# Shaping a nanobody against PrtN

The target is the pyocin activator protein PrtN, from Gammaproteobacteria: MKKKQENTVTMTHHILLAQFSNRLLIPVEELAESYLGIAVNTAKRKAKSNELPFPCFKMGMSQKSPYVVHLVELVKYIDKRTNEARGLWNEYQYR

The starting binder is a nanobody: QVQLVESGGGMVQPGGSLRLSCAASGFTFSSAFMSWVRRAPGKGPEWVSTINKNKDITYYADSVKGRFTISRDNAKNTLYLQMNSLKPEDTALYYCARVELSLREGILSLYWGQGTQVTVSS

Computed backbone of the complex, before any changes:
Amino acid sequence: MKKKQENTVTMTHHILLAQFSNRLLIPVEELAESYLGIAVNTAKRKAKSNELPFPCFKMGMSQKSPYVVHLVELVKYIDKRTNEARGLWNEYQYR
Amino acid sequence: QVQLVESGGGMVQPGGSLRLSCAASGFTFSSAFMSWVRRAPGKGPEWVSTINKNKDITYYADSVKGRFTISRDNAKNTLYLQMNSLKPEDTALYYCARVELSLREGILSLYWGQGTQVTVSS
């Protein structure tokens, strides 16, 4: 079997899948302290008010349903921020 | 200061086995998500495998599932990759990586060593 060549976006996607155990919908509560550096209740409030740097939505109709983010949105956010900081190093031209 | 030193690479025939090691220092190894990443000639980095701090969750790229096994010894601050049934397409520079993710800043940082070369040929 031949391995498919991966681009930079694909690598971020795979790393995040591994970090979040193959889950595609990540509760904002899991991201709060470890990844956002804010309290759980603050993260919930920010998700409800669209103040997080990625889009979030409610999993269900209940008031107790968690706000979640799709993993792809985390990938997009990280790749956008990384590209803003990335120099010519990531061009693969300087081998 | 974070240091990761990979070892155990070498030349091996197809079908052979190698065991890579990574000695870690300068951070709390037992609290870190650790990964192996490889870079084949002329290609960008490819994620290979990740193990969580408690060792109970392991995840592998499809291309290595069933052939590679990641493990860790938190008492020795050492990460391992057992590679069996090696194929020519596994030829790459293999890096041990500590992954650090900040969603507050939107930054995915990898701290990796100099790598250890694995060559699978003839």

The site is largely helical, combining target residues M11 to Q19 with L31, L74, Y77, I78, R81 and Y92 to Y94. Target loops add S21, N22, Y35, L36, F54 and R95. Numbering is sequential along each chain and follows no antibody scheme. All structures and binding effects here are computed, not measured.

## CDR1 and the CDR3 loop

What do F to L at position 33 and G to A at position 106 do to the starting nanobody?

Result: The mutant is a far better predicted binder and becomes the current lead. The start has no reliable placement on PrtN. Now L33, in CDR1, rests against target I15 and A18, while A106, in CDR3, meets target Y77 and R81. This mutant alone cannot divide the credit between them.

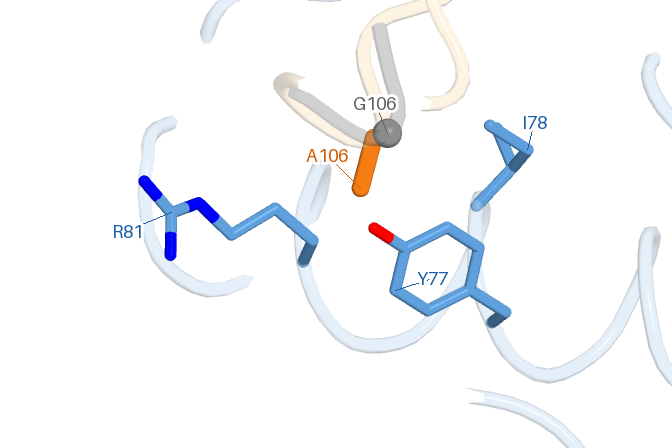
G to A at position 106 beside target Y77, I78 and R81, with the old side chain gray, the new one orange and target residues blue. Dashes in these pictures mark polar contacts in a single prediction; the description keeps to bonds found in a majority of the models.

Does L to I at position 101, in CDR3, matter?

Result: It brings a predicted gain and is kept. L101 touches target L16, F20, Y35 and I78; isoleucine retains L16 and Y35 and trades the others for I15 and Q19. Binder L108 also reaches target I78, and the backbone of binder E105 hydrogen-bonds to target R81. Branching nearer the backbone may suit this helix face.

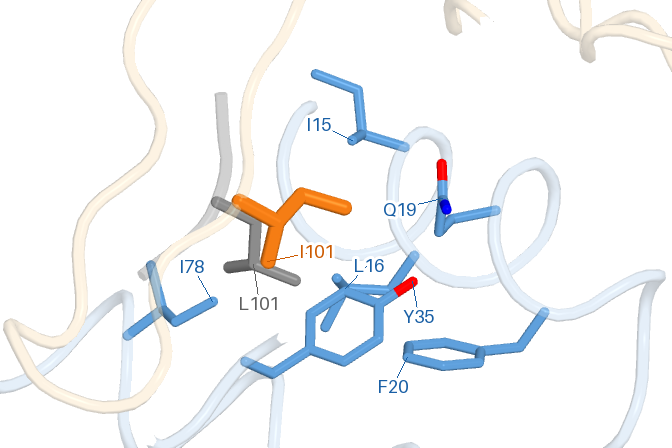
L to I at position 101, with target I15, L16, Q19, F20, Y35 and I78.

What follows from L to M at position 103, further along CDR3?

Result: The modelled interaction gets much weaker, so leucine stays. L103 sits among target L31, Y35, L36, L74, Y77 and I78, with backbone hydrogen bonds to Y35 and Y77. Methionine preserves only the Y35 bond, the nanobody shifts, and its I101 and R104 lose contacts. The longer, unbranched chain probably fits this hydrophobic pocket poorly.

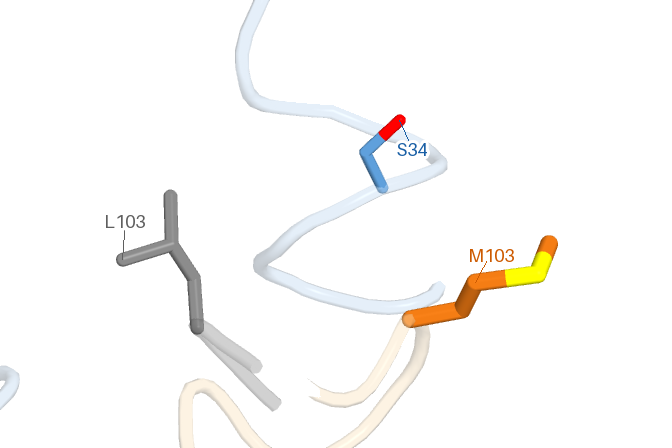
L to M at position 103 near target S34, with the old binder overlaid on the new pose.

And L to G at position 103?

Result: This is a large predicted loss, and the current lead stands. Glycine has no side chain to fill the pocket, and its backbone bonds to target S34 instead. Binder I101 leaves target I15, L16 and Q19 for I78, while binder I107 finds target T82 and A85, suggesting that leucine holds the loop in register.

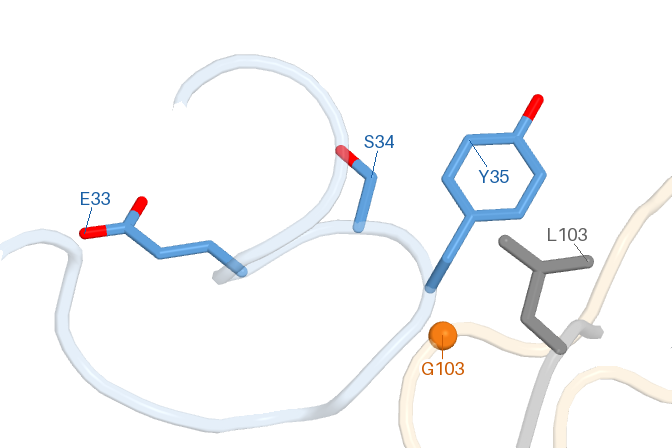
L to G at position 103 near target E33, S34 and Y35, with the old binder overlaid on the new pose.

## CDR2 together with CDR3

How does N to F at position 52 fare alongside E to R at position 105?

Result: The pair is computed to be strongly unfavorable and is dropped. In the current lead, N52 of CDR2 lies against target A18, and E105 of CDR3 bonds through its backbone to target R81. The mutant has no dependable bound arrangement. The ring may crowd the helix, or arginine may repel target R81; neither effect is isolated.

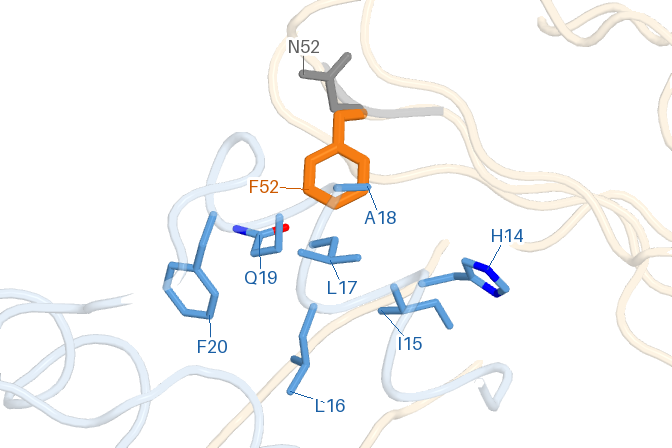
N to F at position 52, overlaid on the earlier design's pose, with target H14 through F20.

What about N to H at position 52 with A to G at position 106?

Result: This mutant is a far poorer predicted binder and is set aside. It cannot be placed with confidence, whereas the current lead sets N52 against target A18 and A106 against target Y77 and R81. Histidine adds bulk, and glycine removes a methyl group and loosens the backbone. Either could be responsible.

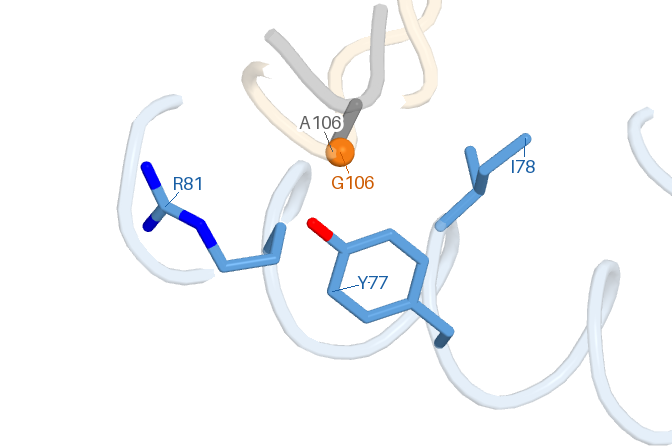
A to G at position 106, with target Y77, I78 and R81.

How does N to G at position 52 combine with I to P at position 107?

Result: The predicted loss is large, and neither change is kept. G52 only grazes target A18. P107 lies against target I78 and R81, where isoleucine merely brushed I78, but binder R104 loses its backbone bond to target Y35. Binder A106 and L108 also leave target Y77 and T12, respectively. Proline may distort CDR3, though glycine could share the blame.

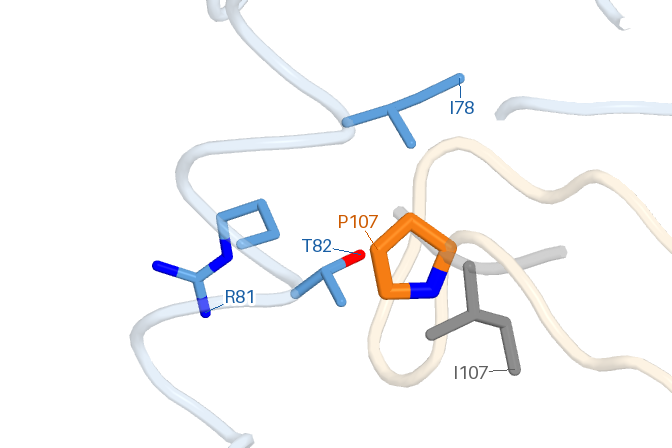
I to P at position 107, with target I78, R81 and T82.

## Along the target's N-terminal helix

What does L to F at position 110, near the base of CDR3, do?

Result: The modelled interaction gets stronger, making this the current lead. L110 has no consistent partner, while F110 reaches target M11 and I15. The nanobody shifts, and its E105 loses the backbone bond to target R81. The ring's added hydrophobic packing appears to outweigh that cost.

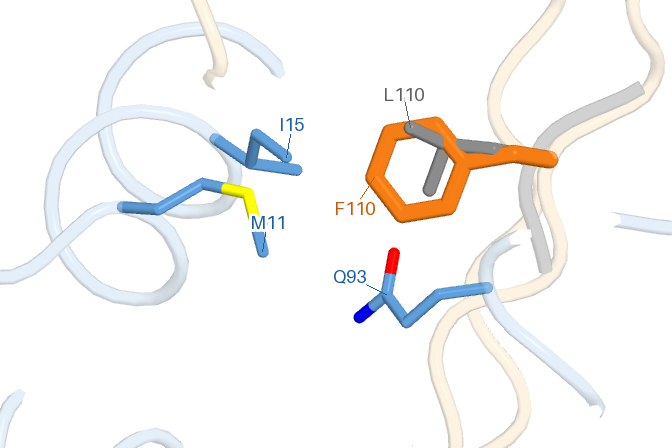
L to F at position 110, with target M11, I15 and Q93.

What happens with Y to M at position 59 and E to K at position 105?

Result: Together they are predicted to be neutral and are not adopted. In CDR2, M59 keeps tyrosine's contacts with target H14 and L17 but gives up A18 and the hydrogen bond to N22. Binder residue 105 only skims target R81 with either charge. Both positions seem tolerant, unless their effects cancel.

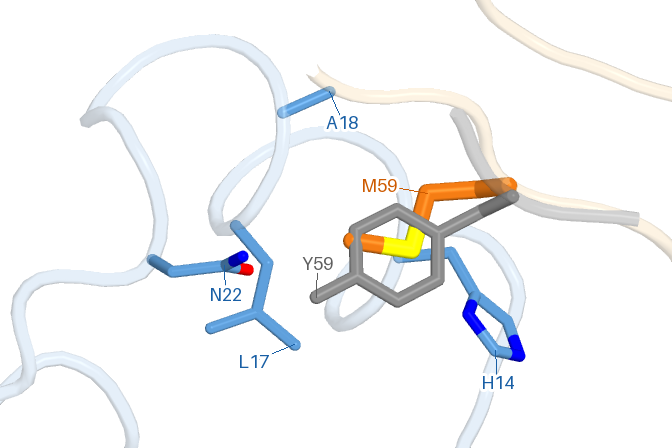
Y to M at position 59, with target H14, L17, A18 and N22.

What if L to F at position 33 restores the original CDR1?

Result: The change is predicted to be strongly deleterious, so L33 remains. Both side chains contact target A18 and Q19, and the contacts do not explain the difference. A rigid ring may simply fit less comfortably. Because it is made alone, this reversal shows that leucine matters in the current lead.

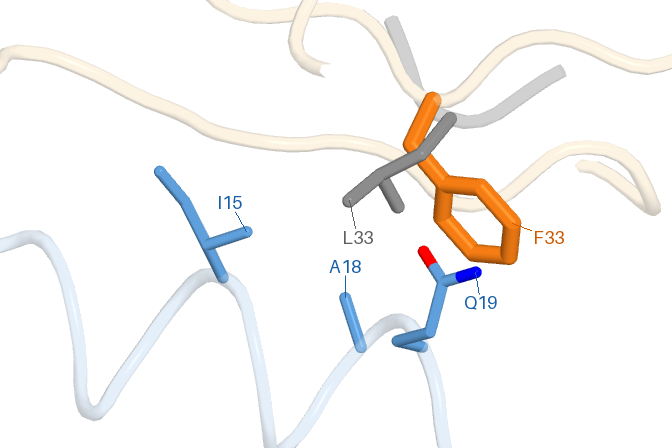
L to F at position 33, with target I15, A18 and Q19.

How does Y to H at position 59 compare with the current lead?

Result: Predicted binding is about the same, and tyrosine stays. Histidine preserves the packing against target H14, L17 and A18 and the hydrogen bond to N22, adding one to H14. Binder W112 gains target Y92 as binder N52 loses target A18. A smaller polar ring apparently does much the same job.

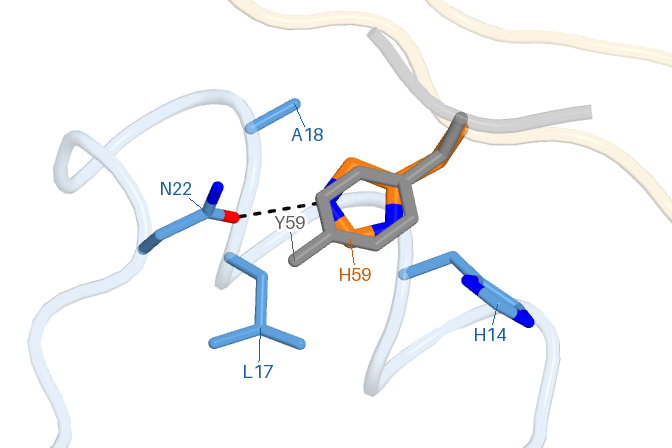
Y to H at position 59, with target H14, L17, A18 and N22.

## The CDR3 contacts and the CDR2 edge

What is the effect of L to V at position 103?

Result: Valine makes a much poorer predicted binder and is rejected. Leucine's pocket, which now includes target F54, is vacated, and V103 only brushes target E33 and S34. Binder I101 and R104 lose contacts while E105 and I107 gain others. Valine is probably too short to seat the loop.

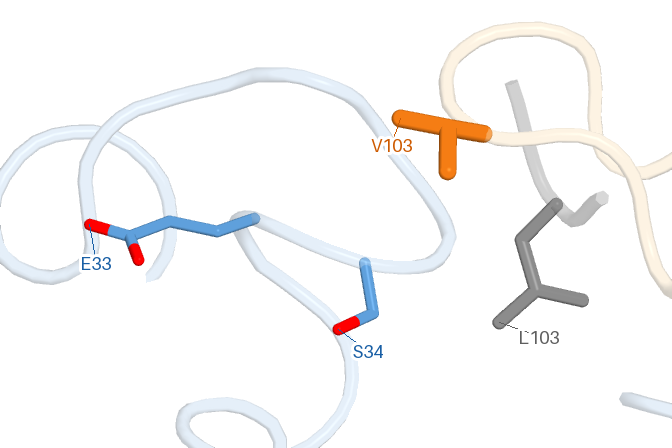
L to V at position 103 near target E33 and S34, with the old binder overlaid on the new pose.

What about I to V at position 57, in CDR2?

Result: The modelled interaction is essentially unchanged, and I57 is retained. Both residues lie against target A18, S21 and N22, so isoleucine's extra carbon seems to contribute little.

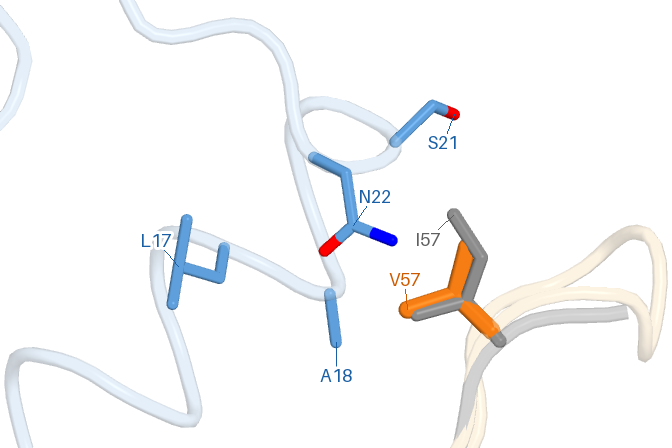
I to V at position 57, with target L17, A18, S21 and N22.

How does L to I at position 103 fare?

Result: It is computed to be highly unfavorable, leaving the current lead in place. Isoleucine keeps the backbone bond to target Y35 and still touches Y35, L36, F54 and L74. It loses target L31, Y77 and I78, including the Y77 hydrogen bond, although binder A106 picks up I78. Since the two side chains are isomers, the pocket appears to select for shape.

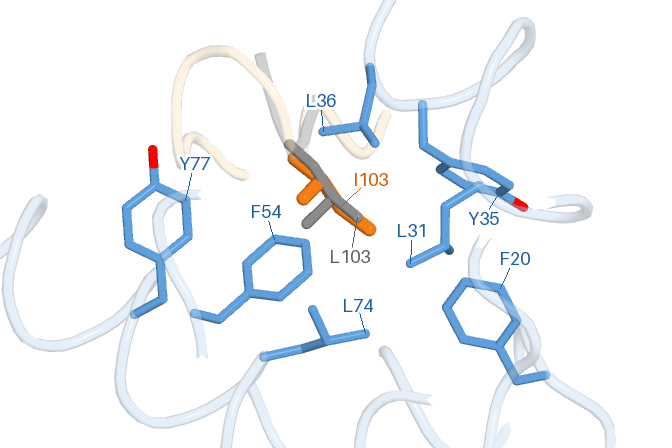
L to I at position 103, with target F20, L31, Y35, L36, F54, L74 and Y77.

What comes of I to N at position 101 with S to L at position 102?

Result: A large predicted loss rules the pair out. I101 contacts target I15, L16, Q19 and Y35, whereas asparagine scarcely reaches S34. Serine's light touch on target Y35 disappears with L102. The nanobody shifts, forming new contacts around target R81, T82 and A85, while its L103 loses target L31, L36 and the Y35 bond. A polar amide on a mostly hydrophobic patch is a plausible cause, but L102 may contribute.

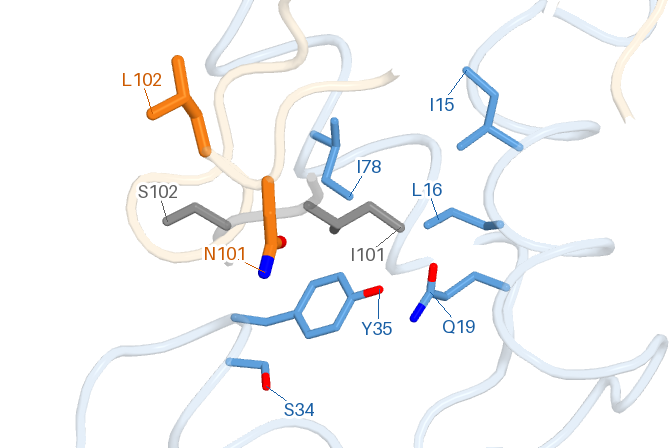
I to N at position 101 and S to L at position 102, with target I15, L16, Q19, S34, Y35 and I78.

What does L to D at position 108, in CDR3, do?

Result: The modelled interaction becomes far weaker, and leucine is kept. L108 bridges target T12, I15 and I78; with aspartate, no convincing complex emerges. Burying a charge against those isoleucines would probably cost hydration while sacrificing hydrophobic contact.

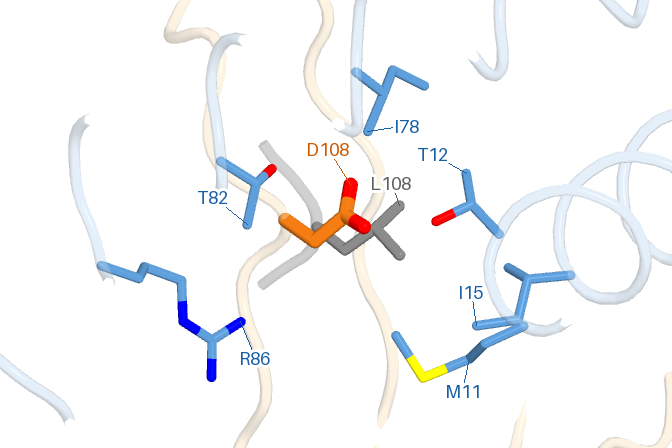
L to D at position 108, with target M11, T12, I15, I78, T82 and R86.

## The whole interface

The best design is a far better predicted binder than the start, with a confidently modelled interface. It carries F to L at position 33, L to I at position 101, G to A at position 106 and L to F at position 110.

Its sequence is: QVQLVESGGGMVQPGGSLRLSCAASGFTFSSALMSWVRRAPGKGPEWVSTINKNKDITYYADSVKGRFTISRDNAKNTLYLQMNSLKPEDTALYYCARVEISLREAILSFYWGQGTQVTVSS

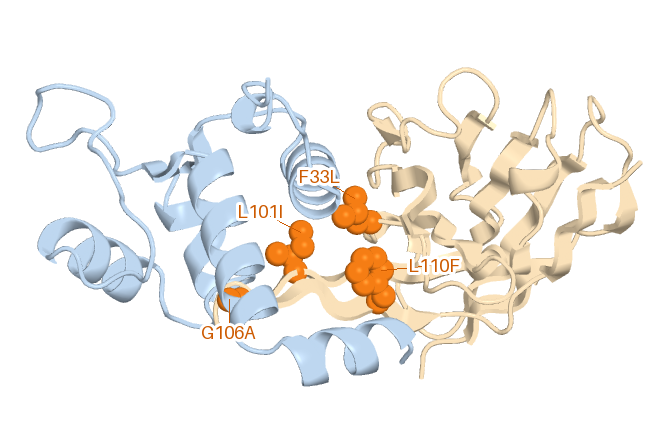
The final complex, with the target pale blue, the binder pale orange and side chains that differ from the start as orange spheres.

The predictions favor closely fitted hydrophobic side chains, chiefly in CDR3. Binder L103 fills the pocket around target Y35, L36 and Y77, supported by backbone bonds from itself and R104 to target Y35. Binder I101, L108 and F110 gather around target I15, and binder L33 covers target A18 and Q19. Binder A106 meets target Y77 and R81, though its own contribution is never isolated. The nanobody framework adds W47 against target M11 and H14, and P45 and W112 against target Y94.

On the binder, the predictions leave room for valine at 57, histidine at 59, and methionine at 59 paired with lysine at 105. They argue against methionine, glycine, valine or isoleucine at 103, phenylalanine at 33 and aspartate at 108. Replacing N52, placing asparagine at 101 or putting proline at 107 also looks risky, although that evidence comes only from paired changes.